Researcher: What surface of the target does the binder cover?

Modeller: A mostly helical patch of a luciferase-like monooxygenase from Actinomycetes, with neighbouring strand and loop residues. The binder is a nanobody, numbered sequentially along its chain. All structures and outcomes here are computed, not measured.

Researcher: The target sequence is: MYSRRHIDLLRVVSADVVVAEDEATARELATGYGLWVRSIRSGEGAIPFPTPDEARAHHWSAADRELVADRTQTQFVGSPAGVADQLEVLRDATGADELLITTITHDHADRVRSYELLAEEWARR

The starting nanobody is: QVQLQESGGGLVQPGGSLRLSCAASGTIDGLGLMGWYRQAPGKERELVASIFSDGTTKYAESVEGRFTISRDNVKNTLYLQMNSLKPEDTAMYYCRDVFQDSWGQGTQVTVSS

Here is the predicted structure of the unmutated complex.
Amino acid sequence: MYSRRHIDLLRVVSADVVVAEDEATARELATGYGLWVRSIRSGEGAIPFPTPDEARAHHWSAADRELVADRTQTQFVGSPAGVADQLEVLRDATGADELLITTITHDHADRVRSYELLAEEWARR
Amino acid sequence: QVQLQESGGGLVQPGGSLRLSCAASGTIDGLGLMGWYRQAPGKERELVASIFSDGTTKYAESVEGRFTISRDNVKNTLYLQMNSLKPEDTAMYYCRDVFQDSWGQGTQVTVSS
Repeated sequence: MYSRRHIDLLRVVSADVVVAEDEATARELATGYGLWVRSIRSGEGAIPFPTPDEARAHHWSAADRELVADRTQTQFVGSPAGVADQLEVLRDATGADELLITTITHDHADRVRSYELLAEEWARR
Repeated sequence: QVQLQESGGGLVQPGGSLRLSCAASGTIDGLGLMGWYRQAPGKERELVASIFSDGTTKYAESVEGRFTISRDNVKNTLYLQMNSLKPEDTAMYYCRDVFQDSWGQGTQVTVSS
């Protein structure tokens, strides 16, 4: 009989999230993510995470959109319940032993609130 | 924002096969998590199969061994091969991009004598 432990490694899956009380607020807080990723990948070093207004003012070329698409399309952004549902699917689909949650926002308080909201929701499950 | 369109549903007899397709725009290679869900009348929507960017697949117990999820990353198309179909597989089938929380409009599968 085969044993999973003979061939298994600890599976840790990373997820970047932005959680707020409602989805619209979360989307607003996440607006700068693409521009922030672009700054890292374009060789200038990470800029401070943009405000929503700064991010919306950026003129996106097709090349810039392509440069960041993999990150902007794999971020979980929403309400606590919605994001927790998505994370459960990710955990179950990947067989993850641990989910490593990361969050970045313009304001530190929003970053802390996002972790708090998600942790509270996750504890109910 | 990703757009998803399912096709390939239809009416089949028990024991038959169908292949569902989900055309996706804007879905990324290598980092996505895609799934097929189904909803029978009067039932809650349930996950049927999922595929992660590393190729890892997962199936609901009720379909394991009969259904196969796959994808073509060049065409951005997700597939569900459904074999040995049973009347209890009758449902509206939806594809979902889990990261974007985007759903298709669904395609009906009906398994009936």

Binder Leu33, in CDR1, rests against target Val89, Leu90 and Ala93. What does Leu33His do to predicted binding?

Modeller: Decline, and a large one. The mutant has no reliable pose. Polar histidine probably suits this greasy patch poorly.

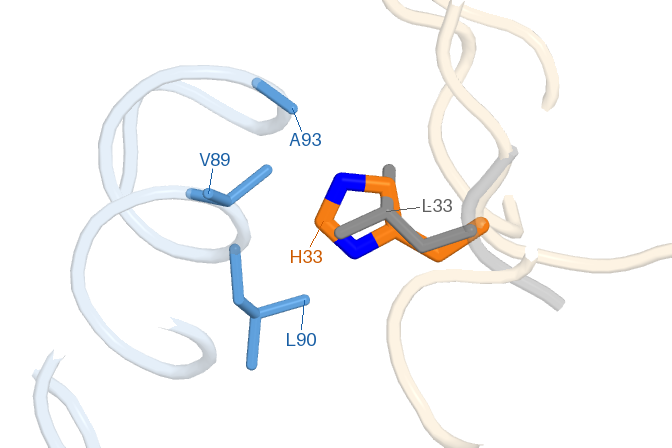
Leu33His beside target Val89, Leu90 and Ala93, with the old side chain gray, the new one orange and target residues blue. These views use one predicted model apiece and draw its polar contacts as dashes; the discussion ignores those that don't recur across predictions.

Researcher: In CDR2, Phe52 contacts target Leu90 and Thr94, and Asp54 forms a salt bridge with target Arg11. Would Phe52His/Asp54Thr leave binding unaffected?

Modeller: No, predicted binding drops sharply, and the placement becomes uncertain. Losing hydrophobic surface or the charge pair could each contribute.

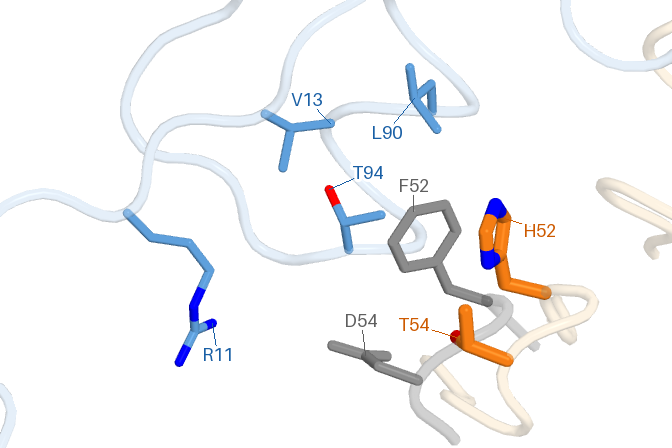
Phe52His/Asp54Thr with target Arg11, Val13, Leu90 and Thr94.

Researcher: Thr56, in CDR2, grazes target Ala93. Could Thr56His weaken the interaction?

Modeller: Yes, it is predicted to. No dependable pose emerges, and such a faint original contact doesn't explain the loss.

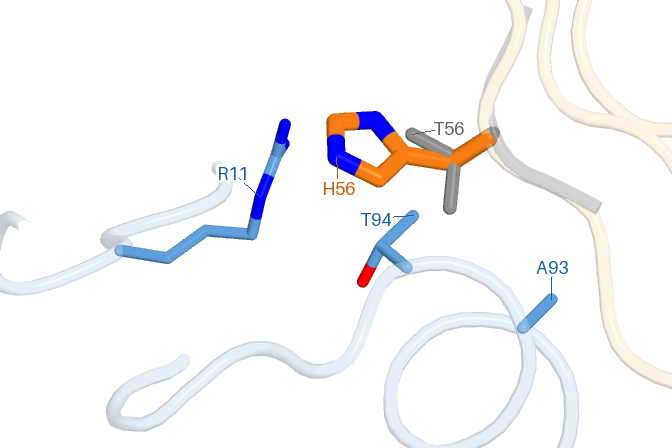
Thr56His near target Arg11, Ala93 and Thr94.

Researcher: What happens with Phe52Ile alone, replacing the ring against target Leu90 and Thr94?

Modeller: Predicted binding deteriorates, with no settled pose. Isoleucine is hydrophobic too, so the ring's size or flat shape may matter.

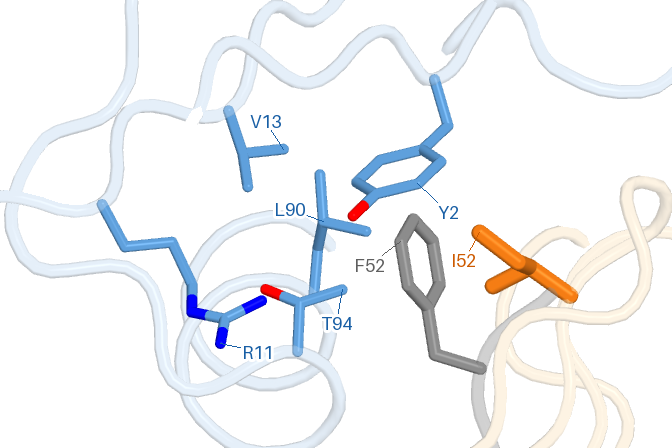
Phe52Ile with target Val13, Leu90 and Thr94.

Researcher: Lys58, in CDR2, touches target Ala93 and hydrogen-bonds to the backbone of target Asp92. Changing it together with Phe52, what is the forecast for Phe52Trp/Lys58Phe?

Modeller: Improvement, making this the current lead. The pose shifts. Trp52 meets target Tyr2, Leu90 and Thr94, while Phe58 lies against target Arg11, Thr94 and Gly95. Binder Leu33 loses its contacts, but binder Leu47 reaches target Ala93, Ser50 hydrogen-bonds to that alanine's backbone, and Asp29's backbone bonds to target Gln73. Broader aromatic packing may explain the gain, though neither edit can take sole credit.

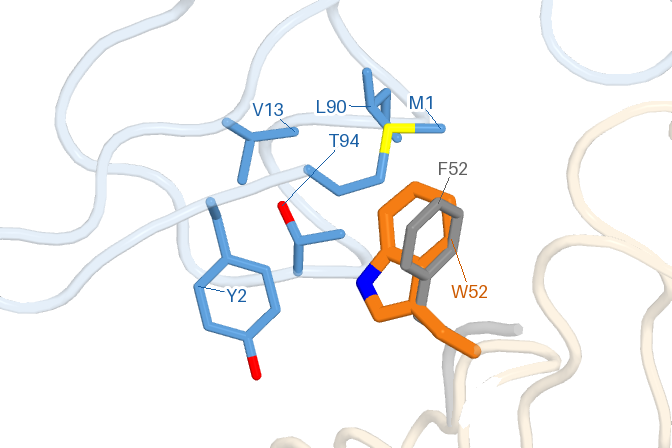
Phe52Trp with target Tyr2, Val13, Leu90 and Thr94.

Researcher: Thr56 now brushes target Tyr2, and Phe58 covers target Arg11, Thr94 and Gly95. Is binding indifferent to Thr56Ser/Phe58Arg?

Modeller: No, it is expected to fall steeply. Ser56 makes no lasting contact. Arg58 keeps target Thr94 and Gly95 and bonds to the Asp92 backbone, but binder Trp52 loses target Leu90, and binder Asp29 its hydrogen bond. A positive charge near target Arg11 may be a poor substitute for the ring.

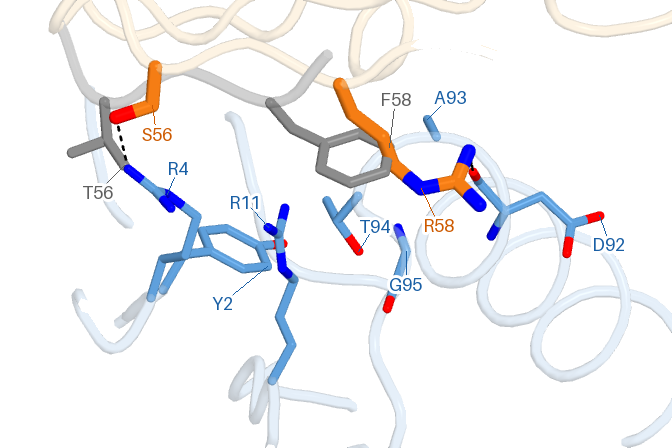
Thr56Ser/Phe58Arg with target Tyr2, Arg11, Asp92, Thr94 and Gly95.

Researcher: Val98, in CDR3, only skims target Val89 and Ala93. Could Val98Ile weaken binding?

Modeller: Unlikely; it is predicted to strengthen it, and joins the current lead. Ile98 touches the same residues just as lightly, so the contacts don't explain the gain. Its extra carbon might fill a little space.

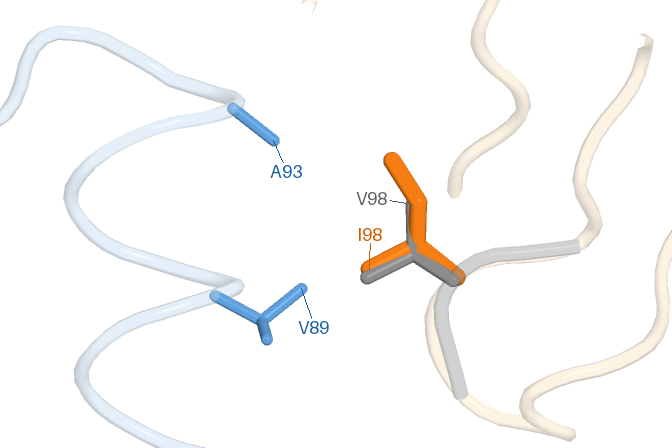
Val98Ile beside target Val89 and Ala93.

Researcher: Phe58 sits against target Arg11, Ala93, Thr94 and Gly95. What happens with Phe58Thr?

Modeller: Modelled binding deteriorates greatly. Thr58 touches target Thr94 and hydrogen-bonds to its backbone and to target Arg11. This edit stands alone, suggesting that those bonds cannot replace the ring's broad coverage.

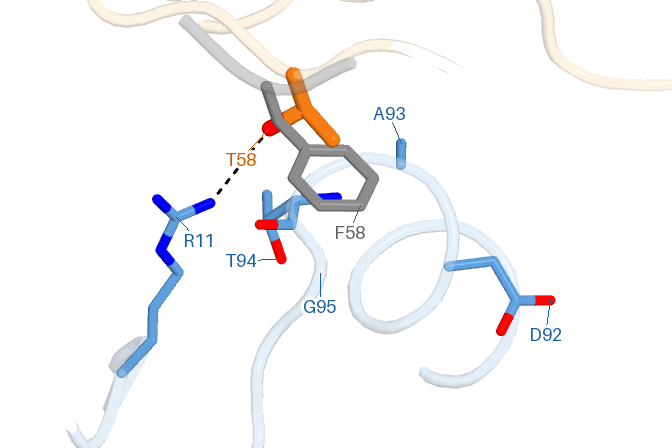
Phe58Thr with target Arg11, Ala93, Thr94 and Gly95.

Researcher: Ser50, in CDR2, bonds to the backbone of target Ala93, which Phe58 also touches. A verdict on Ser50Phe/Phe58Tyr?

Modeller: Decline, a steep one in the prediction. No convincing pose remains. Phenylalanine at 50 removes the hydrogen-bonding hydroxyl and may crowd the helix, so tyrosine at 58 cannot be judged separately.

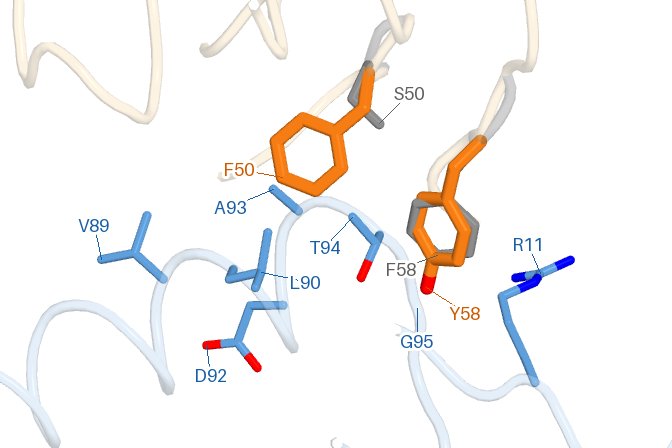
Ser50Phe/Phe58Tyr near target Arg11, Ala93, Thr94 and Gly95.

Researcher: Arg96, in CDR3, lightly touches target Val89. Changing it along with the ring over target Thr94 and Gly95, would Phe58Ser/Arg96Phe leave binding as it is?

Modeller: No, predicted binding drops a long way. The pose moves, and binder Phe96 and Tyr37 meet target Val89, but Ser58 only grazes target Ala93 and binder Ser50 loses its hydrogen bond. The new packing apparently cannot cover those losses.

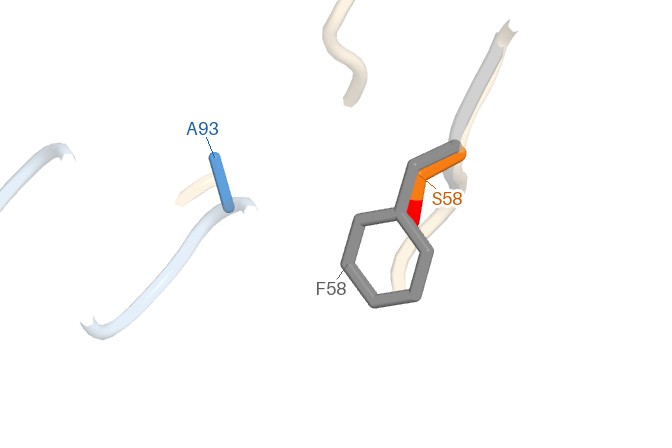
Phe58Ser beside target Ala93.

Researcher: Trp52 contacts target Leu90 and Thr94, and Ile98 skims target Val89 and Ala93. Could Trp52Phe/Ile98Gly weaken the interaction?

Modeller: Yes, severely in the prediction, leaving no trustworthy pose. Both edits remove hydrophobic bulk, and glycine may also loosen CDR3.

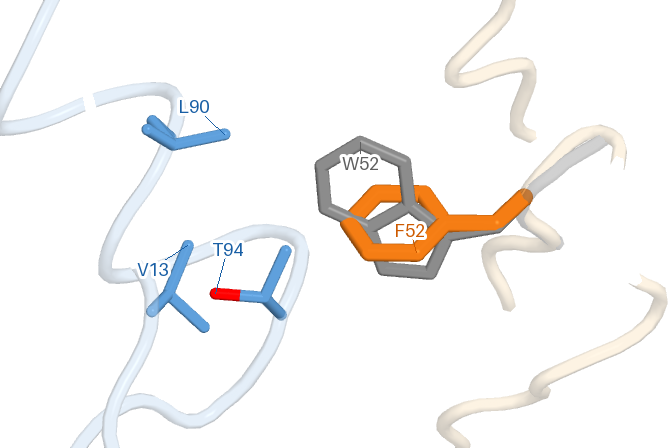
Trp52Phe with target Val13, Leu90 and Thr94.

Researcher: Returning to the two binder residues around target Ala93, what happens with Ser50Tyr/Phe58Asn?

Modeller: Binding is expected to deteriorate markedly, and the placement is unresolved. Crowding at 50 and the missing ring at 58 are both plausible causes.

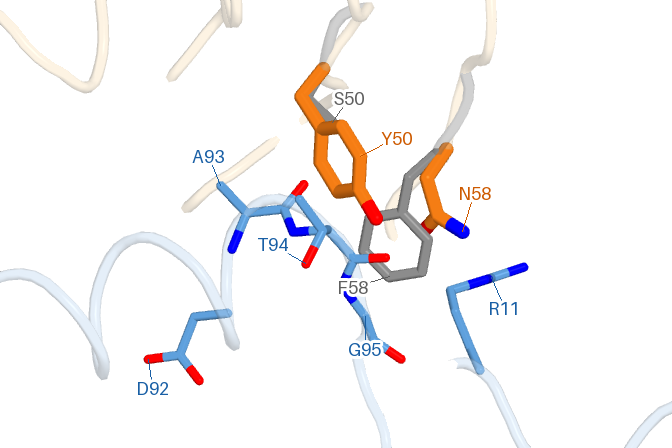
Ser50Tyr/Phe58Asn near target Arg11, Ala93, Thr94 and Gly95.

Researcher: Gly30, in CDR1, makes glancing contact with target Gln73. Your prediction for Gly30Arg?

Modeller: Decline. Arg30 does rest against target Gln73, so the contacts don't account for it. The loop may need glycine's backbone freedom.

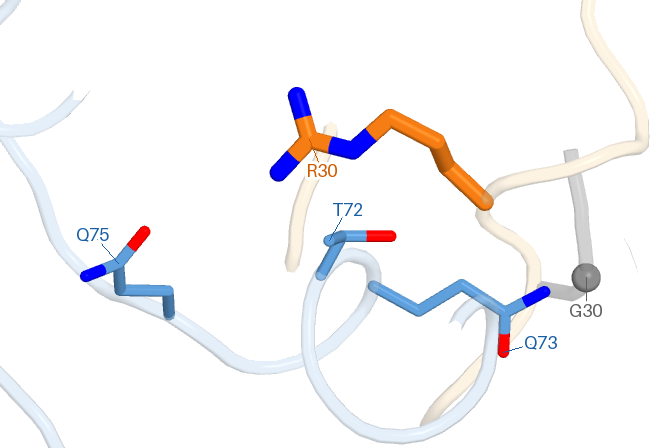
Gly30Arg near target Thr72, Gln73 and Gln75.

Researcher: Would Gly30Asn/Trp52Ile, altering that glycine and the ring on target Leu90 and Thr94, leave binding unaffected?

Modeller: No, computed binding falls heavily. Asn30 still only brushes target Gln73. Ile52 keeps target Thr94 but loses Leu90, which binder Leu33 picks up. The result fits the earlier losses at both positions, without separating them.

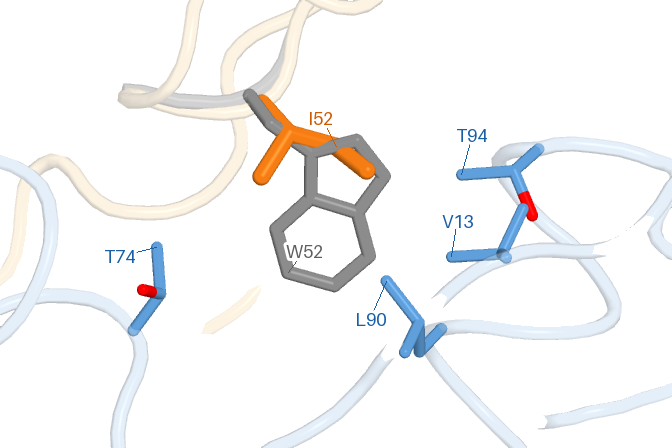
Trp52Ile with target Val13, Thr74, Leu90 and Thr94.

Researcher: Neither Gly32 in CDR1 nor Asp101 in CDR3 holds a consistent target contact in the current lead. Could Gly32Lys/Asp101Arg weaken binding?

Modeller: Unlikely; the prediction is stronger binding, and both edits enter the current lead. Lys32 reaches target Thr74, and Arg101 target Gln86. Binder Trp52 trades target Leu90 for Val13, while binder Asp29 meets target Ala69 and nears the like-charged Glu66. Longer side chains and added positive charge may suit this acidic target, though neither forms a salt bridge.

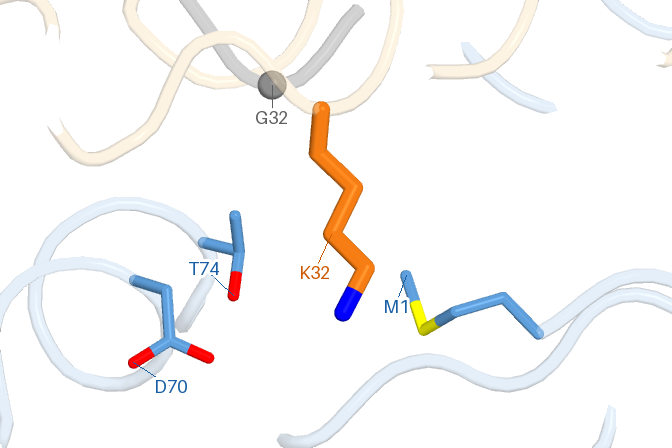
Gly32Lys with target Met1, Asp70 and Thr74.

Researcher: Gln100, in CDR3, lies against target Gln73. What happens with Gln100Arg?

Modeller: Predicted binding deteriorates. Arg100 keeps that contact and adds a hydrogen bond, but binder Gly30 loses its backbone bond to the same glutamine, and binder Asp29 leaves target Ala69. Arginine may be displacing CDR1.

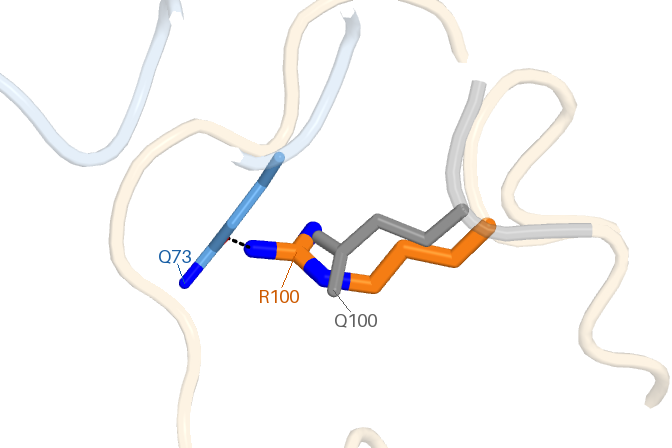
Gln100Arg beside target Gln73.

Researcher: Asp29 touches target Ala69 near Glu66, and Phe58 covers target Ala93, Thr94 and Gly95. Asp29Ala/Phe58Glu?

Modeller: Decline, predicted to be large, with no credible pose. Any relief of repulsion at 29 is probably outweighed by replacing the ring with a carboxylate near target Asp92.

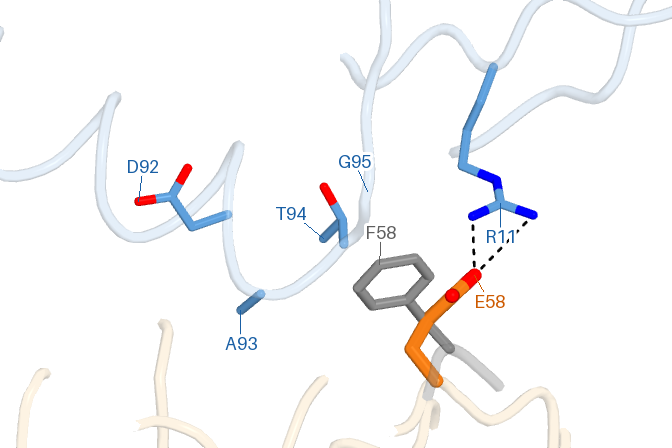
Phe58Glu with target Arg11, Asp92, Ala93, Thr94 and Gly95.

Researcher: Asp54 now has no stable target contact, while Phe99, in CDR3, sits against target Thr74, Phe76 and Leu90. Is binding unchanged by Asp54Ser/Phe99Leu?

Modeller: No, it is predicted to drop substantially. Ser54 stays out of contact, and Leu99 meets target Phe76, Gln86 and Val89 in a shifted pose. CDR1 loses its hold on target Ala69 and its backbone bond to Gln73. The ring at 99 may anchor the orientation, although that edit is not isolated.

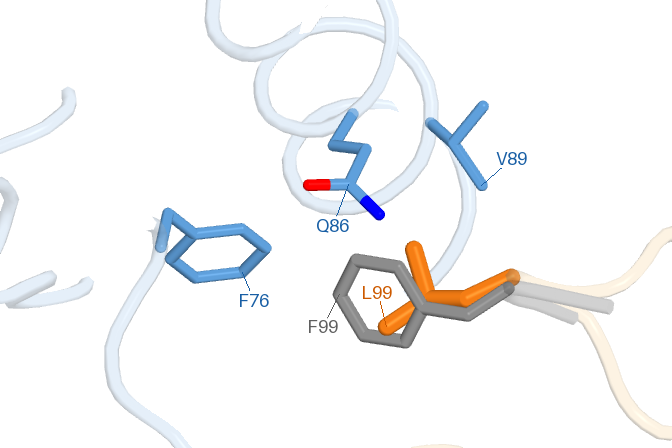
Phe99Leu with target Phe76, Gln86 and Val89.

Researcher: Which design is best overall?

Modeller: The one carrying Gly32Lys/Phe52Trp/Lys58Phe/Val98Ile/Asp101Arg. Its predicted binding is far better than the starting nanobody's, and its interface is confidently modelled.

Its sequence is: QVQLQESGGGLVQPGGSLRLSCAASGTIDGLKLMGWYRQAPGKERELVASIWSDGTTFYAESVEGRFTISRDNVKNTLYLQMNSLKPEDTAMYYCRDIFQRSWGQGTQVTVSS

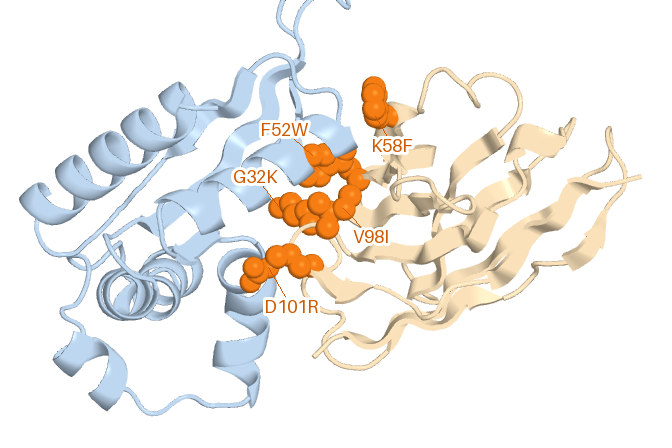
The final complex, with the target pale blue, the binder pale orange and side chains that differ from the start as orange spheres.

Researcher: What does this target want from a binder?

Modeller: The predictions favor an aromatic core: binder Trp52 against target Val13 and Thr94, Phe58 across target Ala93 to Gly95, and Phe99 against target Thr74, Phe76 and Leu90. The evidence for a ring is most direct at 52 and 58. Around them, aliphatic Leu33, Leu47 and Ile98 pack against target Ala93 or Thr94, and small Ser50 bonds to the target backbone.

At the rim, they favor keeping binder Gly30 and Gln100 beside target Gln73, and pairing long, basic side chains at 32 and 101 to reach target Thr74 and Gln86.

They argue against shrinking the aromatics or making them polar, against histidine at 33 or 56, and against arginine at 30 or 100. Bulk at 50 is also suspect, though it appears only alongside other edits. An added hydrogen bond is a poor trade here when it costs packing or unseats a neighbouring loop.